# A Helical Minibinder on a Winged Helix Domain, One Substitution at a Time

The target is a winged helix DNA-binding domain-containing protein from Alphaproteobacteria.

Target sequence: MVSDMTEEQPDRIIHQPVRTRIMAALFPLDPGAMLEFRDLKILTGASDGNLGGHITALEKARYIEVIKDFKAKRPRTRLMLSAEGRKAFDAYRTFLRALLDDGG

Starting binder: QKFFENHKEDLKIVEEQLPALIKNFLIVQFAQKKGISVSELIRSKKSKEFIEYYKKFKDPESQKKFLKEVLKNQ

Predicted structure:
């Protein structure tokens, strides 16, 4: 083995403060469960524009799905983790565990 | 060793985010325990109960231990 197998870099799409928080909020939810944009804004502490940009990046990577519909005639944006995003975060959390074990 | 040397900057990034990551995991766990949605938790007085629960994880060692457990079996 040329590397210690985990010579891999962390998933750079996920390994950004706001995007990590988005994925970490969605990952523990039951399959199919969603978070609304306004709740995710509270959880991440991001501004609307900043959060929107990070959501777009995760959507382009196919890590999350964005569902836009209406509730009581009001626009609603919800997010859920995709199957691809779940696999990517599984790998990313292995990286996090390795960092935390080596660091302490 | 080699892994640690290659990822010193990444560790610093994660350590700076540790409180926020823990809070997110705890919010979701607490909502699941109470049988409510995360939205309900955020918007209800049950957020006070969460705040008291979260105080148990204020120190860095407790945060690291919790995060290792959550990341191990999820």
């Amino acid at each position: 083995m040329v590397s210690d197998m985990t010579e891999e870099q962390p998933d750079r799409i996920i390994h950004q403060p706001v995007r990590t928080r988005i994925m970490a909020a969605l990952f523990p939810l039951d399959p199919g469960a969603m978070l609304e944009f306004r709740d995710l804004k509270i959880l991440t502490g991001a501004s609307d524009g900043n959060l929107g940009g990070h959501i777009t990046a995760l959507e382009k990577a196919r890590y999350i799905e964005v569902i836009k519909d209406f509730k009581a005639k009001r626009p609603r944006t919800r997010l859920m983790l995709s199957a691809e995003g779940r696999k990517a975060f599984d790998a990313y959390r292995t990286f996090l565990r390795a960092l935390l074990d080596d660091g302490g | 060793q080699k892994f640690f040397e290659n990822h010193k900057e990444d560790l610093k990034i994660v350590e700076e985010q540790l409180p926020a990551l823990i809070k997110n995991f705890l919010i979701v766990q607490f909502a699941q325990k109470k049988g409510i949605s995360v939205s309900e938790l955020i918007r209800s007085k049950k957020s006070k109960e969460f705040i008291e629960y979260y105080k148990k994880f204020k120190d860095p060692e407790s945060q690291k231990k919790f995060l290792k457990e959550v990341l191990k079996n999820q």

All structures and binding effects described here are computed predictions, not measurements.

## The loop after helix 4

The first variant is K72A. Lys72 sits in the loop that follows the binder's fourth helix, where it only brushes the target's Arg93 and Arg97. Examined for binding to the target, the variant is predicted to be on a par with the parent, which stays unchanged. Ala72 makes the same marginal contact. The lysine was probably contributing little, as expected of a positive charge facing two arginines.

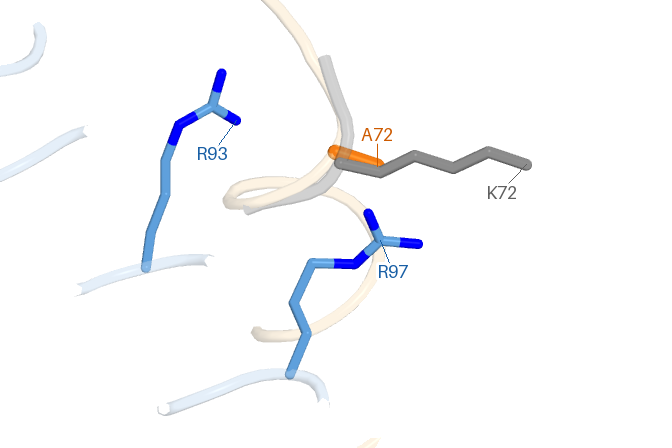
K72A in the binder, with the old side chain in gray, the new one in orange, and the target's Arg93 and Arg97 in blue. These views use one predicted model apiece and draw its polar contacts as dashes; the description keeps to bonds found in a majority of the models.

## Helices 1 and 2 against the target

The next variant combines N24G, V28I and R43E. On binder helix 1, Asn24 hydrogen-bonds to the backbone of the target's Arg21, and Val28 packs against Pro28 and Leu29. On helix 2, Arg43 forms a salt bridge with the target's Asp39 but lies close to the like-charged Arg38. For the binder in complex with the target, the set is predicted to be affinity-neutral, and the parent is kept. Gly24 loses the hydrogen bond, Ile28 extends its packing to the target's Ala25, and Glu43 finds no steady partner. Gains and losses may cancel, but the combination cannot show which matter.

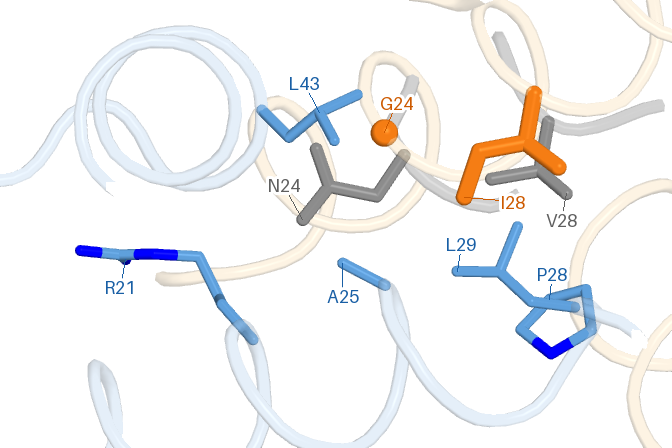
N24G and V28I in the binder, beside the target's Arg21, Ala25, Pro28, Leu29 and Leu43.

Three substitutions come together in F3Y, D10E and S39M. Phe3 has no steady contact. Asp10, on helix 1, forms a salt bridge with the target's Arg12, hydrogen-bonds to His15 and packs on His15, Phe95 and Leu99. Ser39, on helix 2, hydrogen-bonds to the target's Asp39. If the binder takes on this set, its engagement with the target is likely to be impaired, so the parent remains. Glu10 keeps the Arg12 salt bridge but loses the hydrogen bond to His15 and the packing on Phe95 and Leu99. Met39 exchanges its hydrogen bond for packing on the target's Leu35, while Tyr3 touches Met5. Lost polar contacts plausibly contribute, though no single substitution can be blamed.

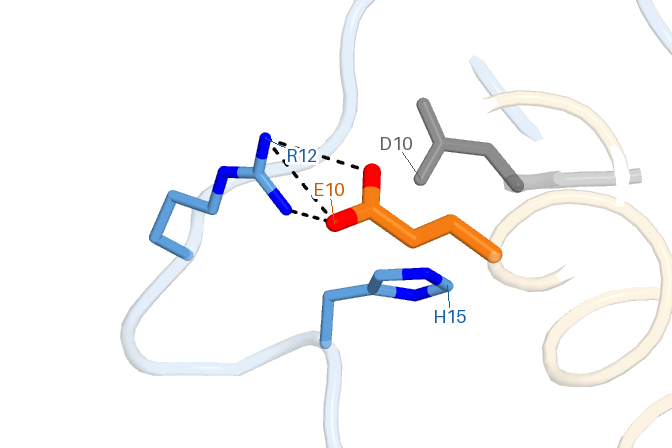
D10E in the binder, with the old binder laid onto the new pose, near the target's Arg12 and His15.

Q32K changes the far end of helix 1, where Gln32 lies loosely beside the target's Pro28 and Asp30. Predicted binding shows parity with the parent, and the substitution is not carried forward. Lys32 does gain contacts: a hydrogen bond to the backbone of Pro28 and a salt bridge with Asp30. Perhaps the new charge pair repays little more than the cost of stripping water from both partners.

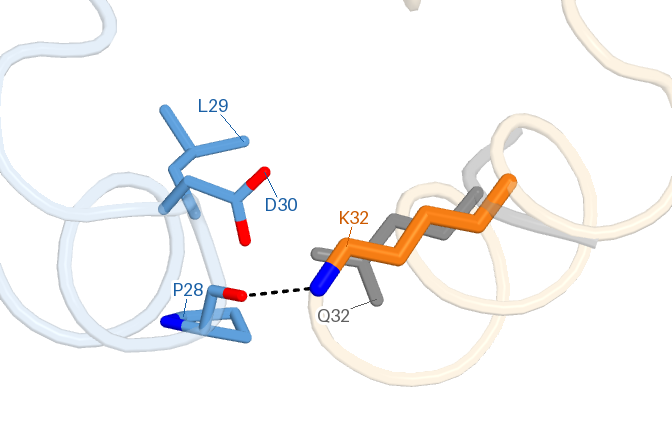
Q32K in the binder, next to the target's Pro28, Leu29 and Asp30.

Another variant joins L11H, F25W and V70L. Leu11 packs on the target's Leu99, Phe25 packs on Ala24 and Pro28, and Val70, on helix 4, lies loosely beside Arg93. In complex with the target, this is predicted to be an affinity-neutral change, and the parent stands. His11 still packs on Leu99. Trp25 gives up Ala24 but reaches Phe27, Phe89 and Arg93 while keeping Pro28, and the backbone of Leu70 hydrogen-bonds to Arg93. The tryptophan's larger aromatic surface may offset a cost elsewhere, but the three effects cannot be separated.

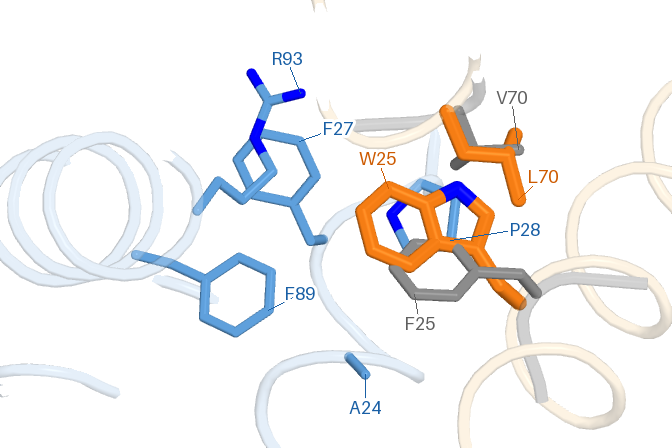
F25W and V70L in the binder, among the target's Ala24, Phe27, Pro28, Phe89 and Arg93.

F4K acts near the start of helix 1, where Phe4 has no steady contact with the target. If the binder takes on F4K, its engagement will likely be preserved rather than improved, and the parent is unchanged. Lys4 forms a salt bridge with the target's Asp102, while the binder's Asp10 stops packing on Leu99. The new charge attraction may simply be balanced by that lost packing.

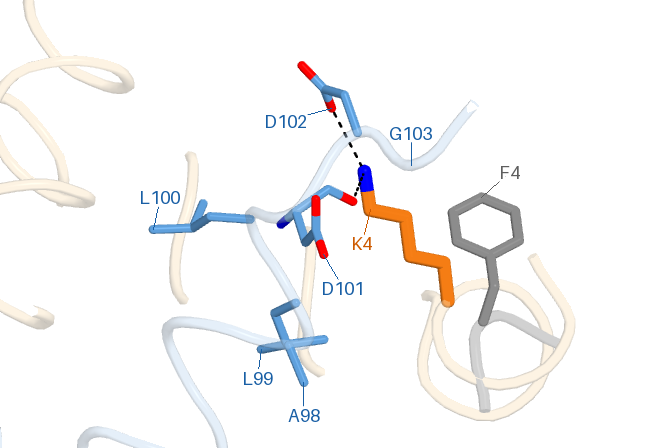
F4K in the binder, near the target's Ala98, Leu99, Leu100, Asp101, Asp102 and Gly103.

H7W, V14M and I42H are made together. His7 barely reaches the target's Leu99, Val14 packs on Leu96 and Leu99, and Ile42, on helix 2, packs on Asp39, Ile42 and Leu43. Binding to the target is predicted to match the parent's, and none of the three is kept. Trp7 now packs firmly on Leu99, Met14 holds its predecessor's contacts, and His42 retains only the target's Ile42. Added aromatic surface at position 7 may compensate for lost hydrophobic contact at position 42.

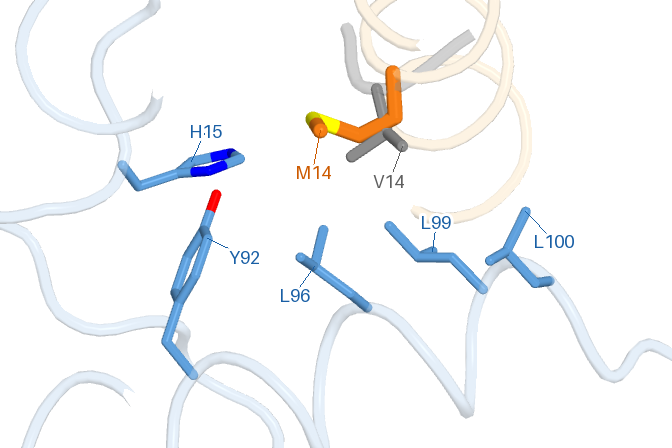
V14M in the binder, by the target's His15, Tyr92, Leu96, Leu99 and Leu100.

## The middle of helix 1

Q17E replaces a neutral side chain with a negatively charged one of similar size. Gln17 packs on the target's Pro17. For the binder in complex with the target, this is predicted to be a strongly affinity-enhancing change, and Q17E becomes part of the parent. Glu17 keeps the Pro17 packing and adds a salt bridge with the target's Arg21. Nearby, the binder's Asn24 now hydrogen-bonds to the backbone of Leu43 as well as that of Arg21. Opposite charges meeting at Arg21 are the likely reason, and here only one substitution is involved.

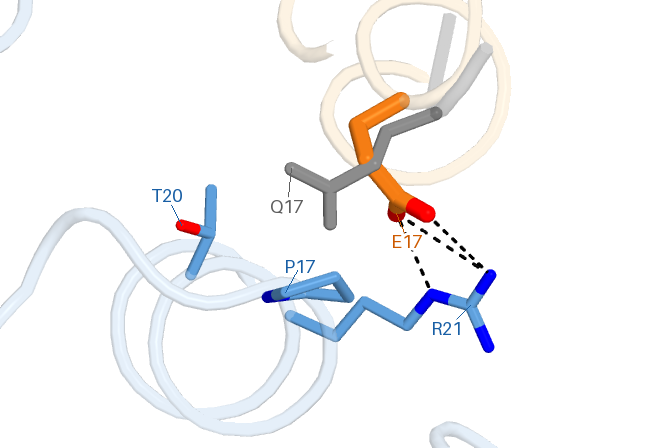
Q17E in the binder, facing the target's Pro17, Thr20 and Arg21.

N24M tests the neighboring polar position in this new parent. Asn24 hydrogen-bonds to the backbones of the target's Arg21 and Leu43 and packs on Ala25 and Leu43. Binding is predicted to show a loss relative to the parent, so Asn24 stays. Met24 packs on Ala24, Ala25 and Leu43 but makes neither hydrogen bond. Its extra hydrophobic contact probably does not pay for backbone groups left without their polar partner.

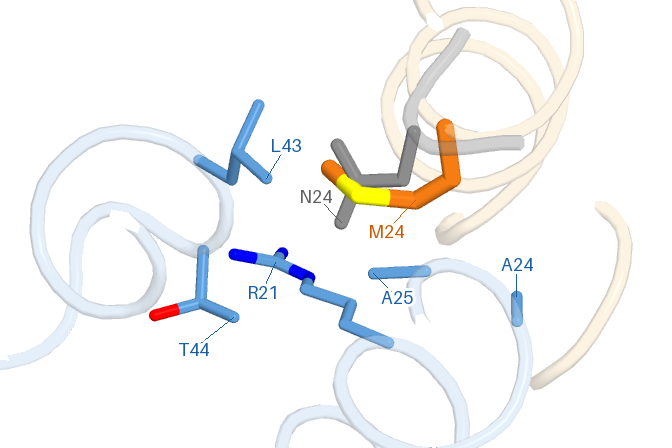
N24M in the binder, surrounded by the target's Arg21, Ala24, Ala25, Leu43 and Thr44.

F3H, V28L and V38R form the next combination. Phe3 packs on the target's Glu7, Val28 on Ala25, Pro28 and Leu29, and Val38, on helix 2, on Asp39 and Leu43. If the binder takes on all three, its engagement with the target is likely to be severely impaired, and the parent is retained. The modelled complex no longer settles into a placement that can be trusted, so new contacts cannot be read from it. Arg38 puts a long, charged side chain where a compact hydrophobic one sat, which may be disruptive, but the blame cannot be assigned.

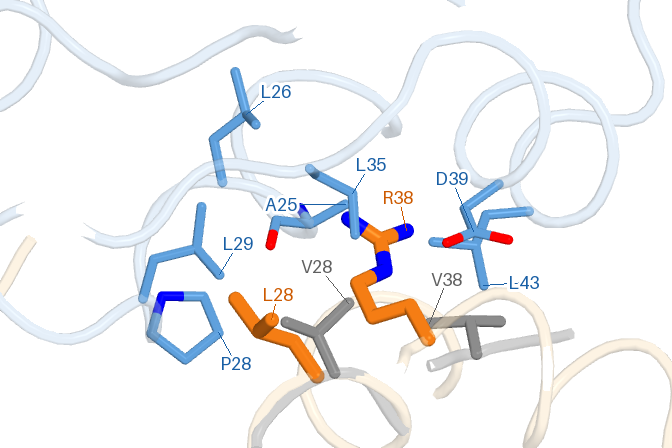
V28L and V38R, with the variant laid onto the earlier design's pose, near the target's Ala25, Leu26, Pro28, Leu29, Leu35, Asp39 and Leu43.

E17Q, A20S and I51V come next. Glu17 packs on the target's Pro17 and pairs with Arg21, Ala20 also packs on Arg21, and Ile51, on helix 3, has no steady contact. Binding is predicted to fall far below the parent's, and all three are dropped. Gln17 keeps Pro17 and hydrogen-bonds to Arg21, Ser20 still packs on Arg21, and Val51 remains without contact. The lost charge at position 17 is the likeliest cause, although the combination leaves some doubt.

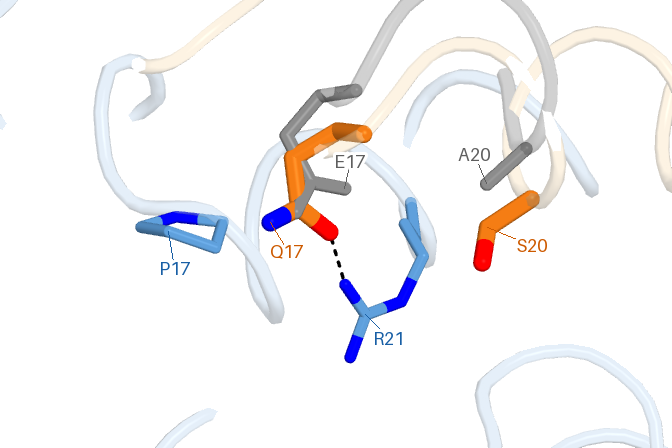
E17Q and A20S in the binder, against the target's Pro17 and Arg21.

Q32F returns to the end of helix 1. In the current parent, Gln32 hydrogen-bonds to the backbones of the target's Pro28 and Asp30 and packs on Leu29 and Asp30. In complex with the target, the substitution is predicted to be strongly affinity-reducing, and Gln32 is kept. Phe32 packs only on Asp30 and makes no hydrogen bonds. A hydrophobic ring probably cannot satisfy this polar stretch of backbone.

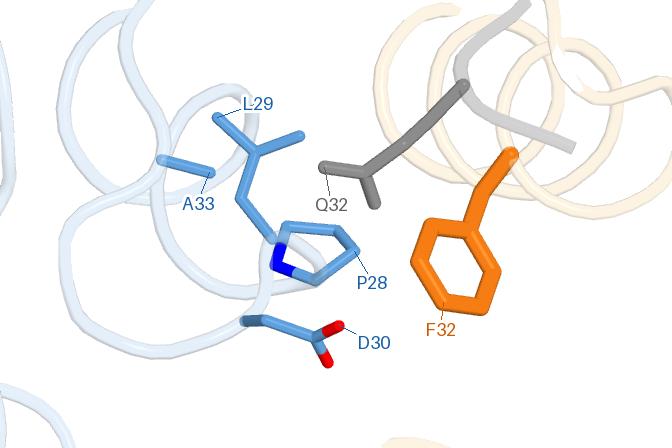
Q32F in the binder, beside the target's Pro28, Leu29, Asp30 and Ala33.

## From helix 1 to the C-terminal end

V28I, L71Y and Q74E are combined. Val28 packs on the target's Ala25, Pro28 and Leu29. In the loop after helix 4, Leu71 packs on Arg93 and Gln74 on Phe27. If the binder takes on the set, its engagement with the target will likely be impaired, and the parent persists. Ile28 adds contact with Leu35, and Tyr71 packs on Arg93 and Arg97 and hydrogen-bonds to the backbone of Arg93. Glu74 loses Phe27 and only grazes Arg93. These contacts do not readily explain the loss.

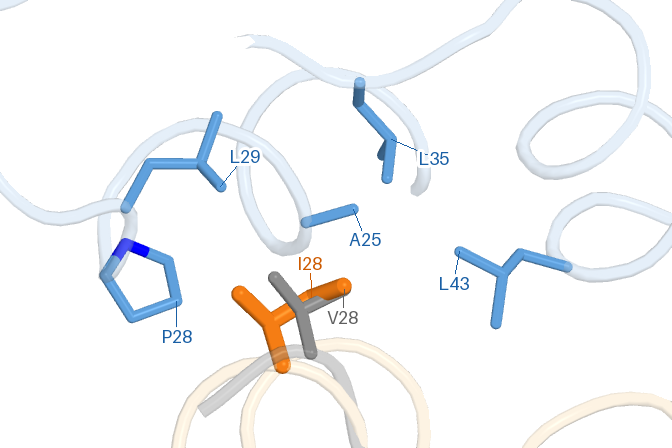
V28I in the binder, alongside the target's Ala25, Pro28, Leu29, Leu35 and Leu43.

Q1S, I13F and K72A are introduced together. Ile13, on helix 1, barely reaches the target's His15, while Gln1 and Lys72 have no steady contact. Binding to the target is predicted to show a clear gain over the parent, and all three substitutions are carried forward. Phe13 packs on His15, Gln16 and Pro17, whereas Ser1 and Ala72 still touch nothing steadily. The larger aromatic side chain is the likeliest contributor, though its effect is not isolated.

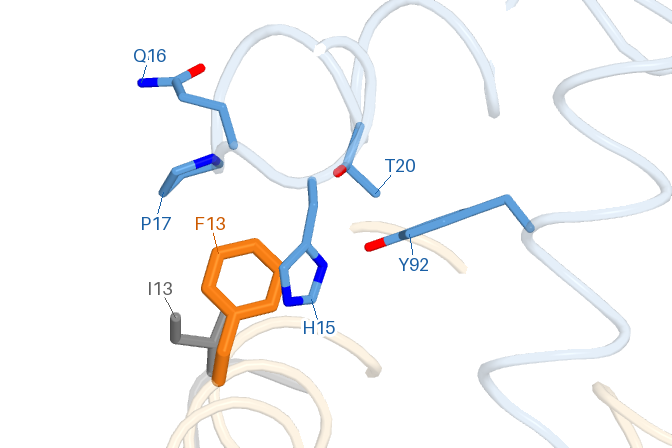
I13F in the binder, near the target's His15, Gln16, Pro17, Thr20 and Tyr92.

D10A, N24I and L26G alter helix 1 at three points. Asp10 forms a salt bridge with the target's Arg12, hydrogen-bonds to His15 and packs on Pro10 and Phe95. Asn24 hydrogen-bonds to the backbones of Arg21 and Leu43, and Leu26 has no steady contact. For the complex, this is predicted to be a severely affinity-reducing change, and the parent remains. Ala10 retains only hydrophobic packing, on Phe95 and Leu99. Ile24 packs on Arg21, Ala24, Ala25 and Leu43 without hydrogen bonds, and Gly26 touches nothing. Losing polar partners at positions 10 and 24 is a plausible cause, with the share of each unknown.

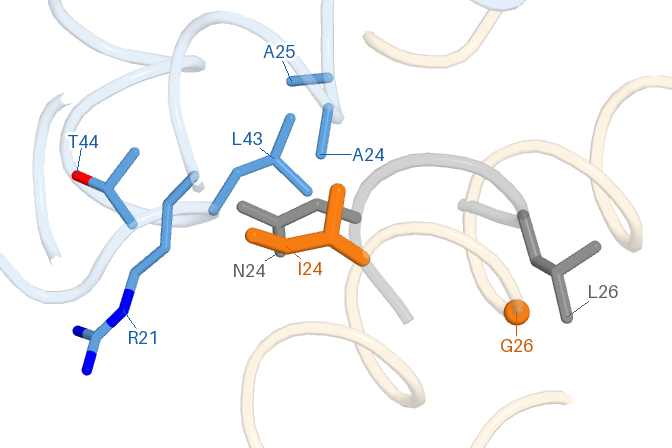
N24I and L26G in the binder, around the target's Arg21, Ala24, Ala25, Leu43 and Thr44.

F13S, L18N and Q32V follow. Phe13 packs on the target's His15, Gln16 and Pro17, Leu18 lies near Leu100, and Gln32 hydrogen-bonds to the backbones of Pro28 and Asp30. Predicted binding drops far below the parent's, so none is adopted. Ser13, Asn18 and Val32 all lack steady target contacts. Lost aromatic packing at one end and lost hydrogen bonding at the other probably both contribute.

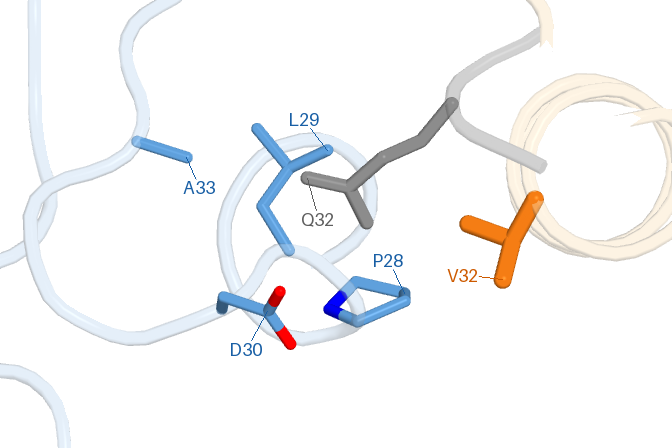
Q32V in the binder, beside the target's Pro28, Leu29, Asp30 and Ala33.

A20S, L67I and A72E make another set. Ala20 packs on the target's Arg21, Leu67, on helix 4, packs on Leu96 and Arg97, and Ala72 has no steady contact. If the binder takes them on, its engagement with the target will likely be preserved, and the parent is left as it is. Ser20 keeps Arg21, Ile67 keeps its predecessor's contacts and adds Leu100, and Glu72 only skims Arg93. The similar size and hydrophobicity of leucine and isoleucine fit this result.

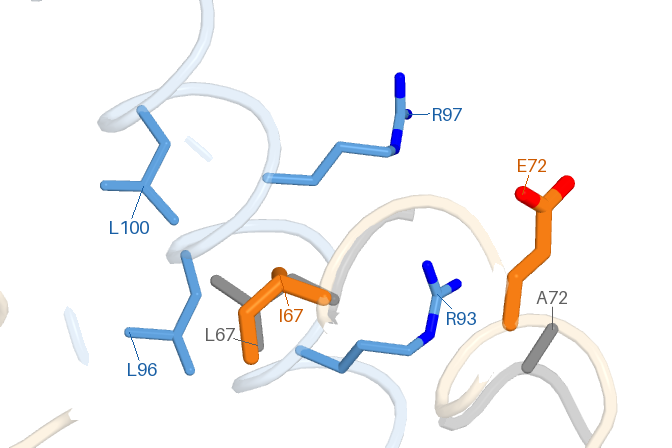
L67I and A72E in the binder, near the target's Arg93, Leu96, Arg97 and Leu100.

F13E, K64Q and L67P are made together. Phe13 packs on the target's His15, Gln16 and Pro17, Lys64 on Leu100, and Leu67 on Leu96 and Arg97. In complex with the target, the variant is predicted to be strongly affinity-reducing, and the parent is kept. Glu13 barely meets His15, Gln64 only grazes Leu100, and Pro67 has no steady contact. Proline commonly disrupts helices, which may add to the lost packing, but the individual costs are unresolved.

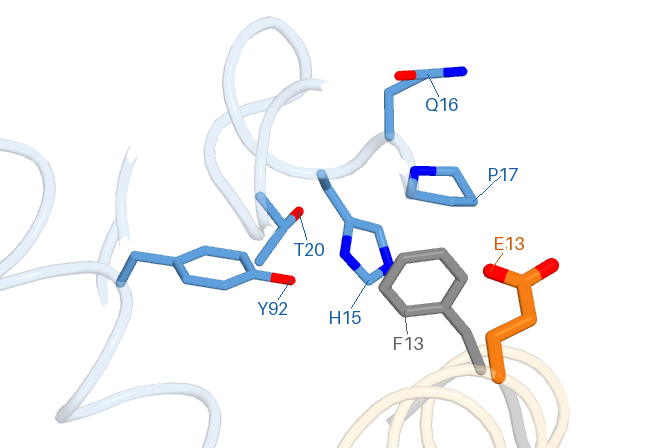
F13E in the binder, by the target's His15, Gln16, Pro17, Thr20 and Tyr92.

## The whole interface

The overall best design carries Q1S, I13F, Q17E and K72A, and is predicted to bind far better than the starting binder.

Final binder: SKFFENHKEDLKFVEEELPALIKNFLIVQFAQKKGISVSELIRSKKSKEFIEYYKKFKDPESQKKFLKEVLANQ

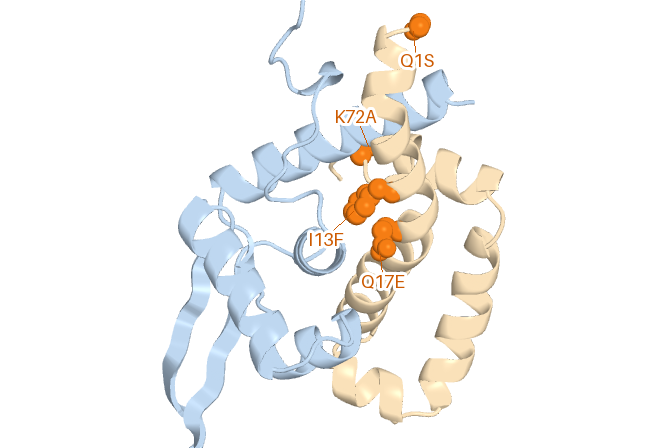
The whole final complex, with the target in pale blue, the binder in pale orange, and the side chains that differ from the start as orange spheres.

## What this target wants from a binder

The predictions favor a first helix that mixes charge, polarity and hydrophobic packing. Position 17 has the clearest lesson: a negative charge facing the target's Arg21. Position 10 appears to favor aspartate, which reaches Arg12 and His15 together; glutamate and alanine appear only in losing combinations. At position 13, a broad aromatic side chain over His15, Gln16 and Pro17 looks favorable, while serine and glutamate accompany large losses.

Positions 24 and 32 favor side chains that can hydrogen-bond to the target's backbone. Methionine at 24 and phenylalanine at 32 are each predicted to hurt on their own. The rule has limits: glycine at 24 is tolerated within one early combination, and lysine at 32 is neutral in the starting binder.

Around these polar points, compact hydrophobic residues suit positions 28 and 38, and leucine or isoleucine suits 67. Proline at 67 and arginine at 38 are best avoided, though neither is tested alone. Position 72 tolerates change, so effort is better spent where side chains meet the target. Above all, more contact does not guarantee better predicted binding; what counts is whether the new side chain's chemistry matches what it faces.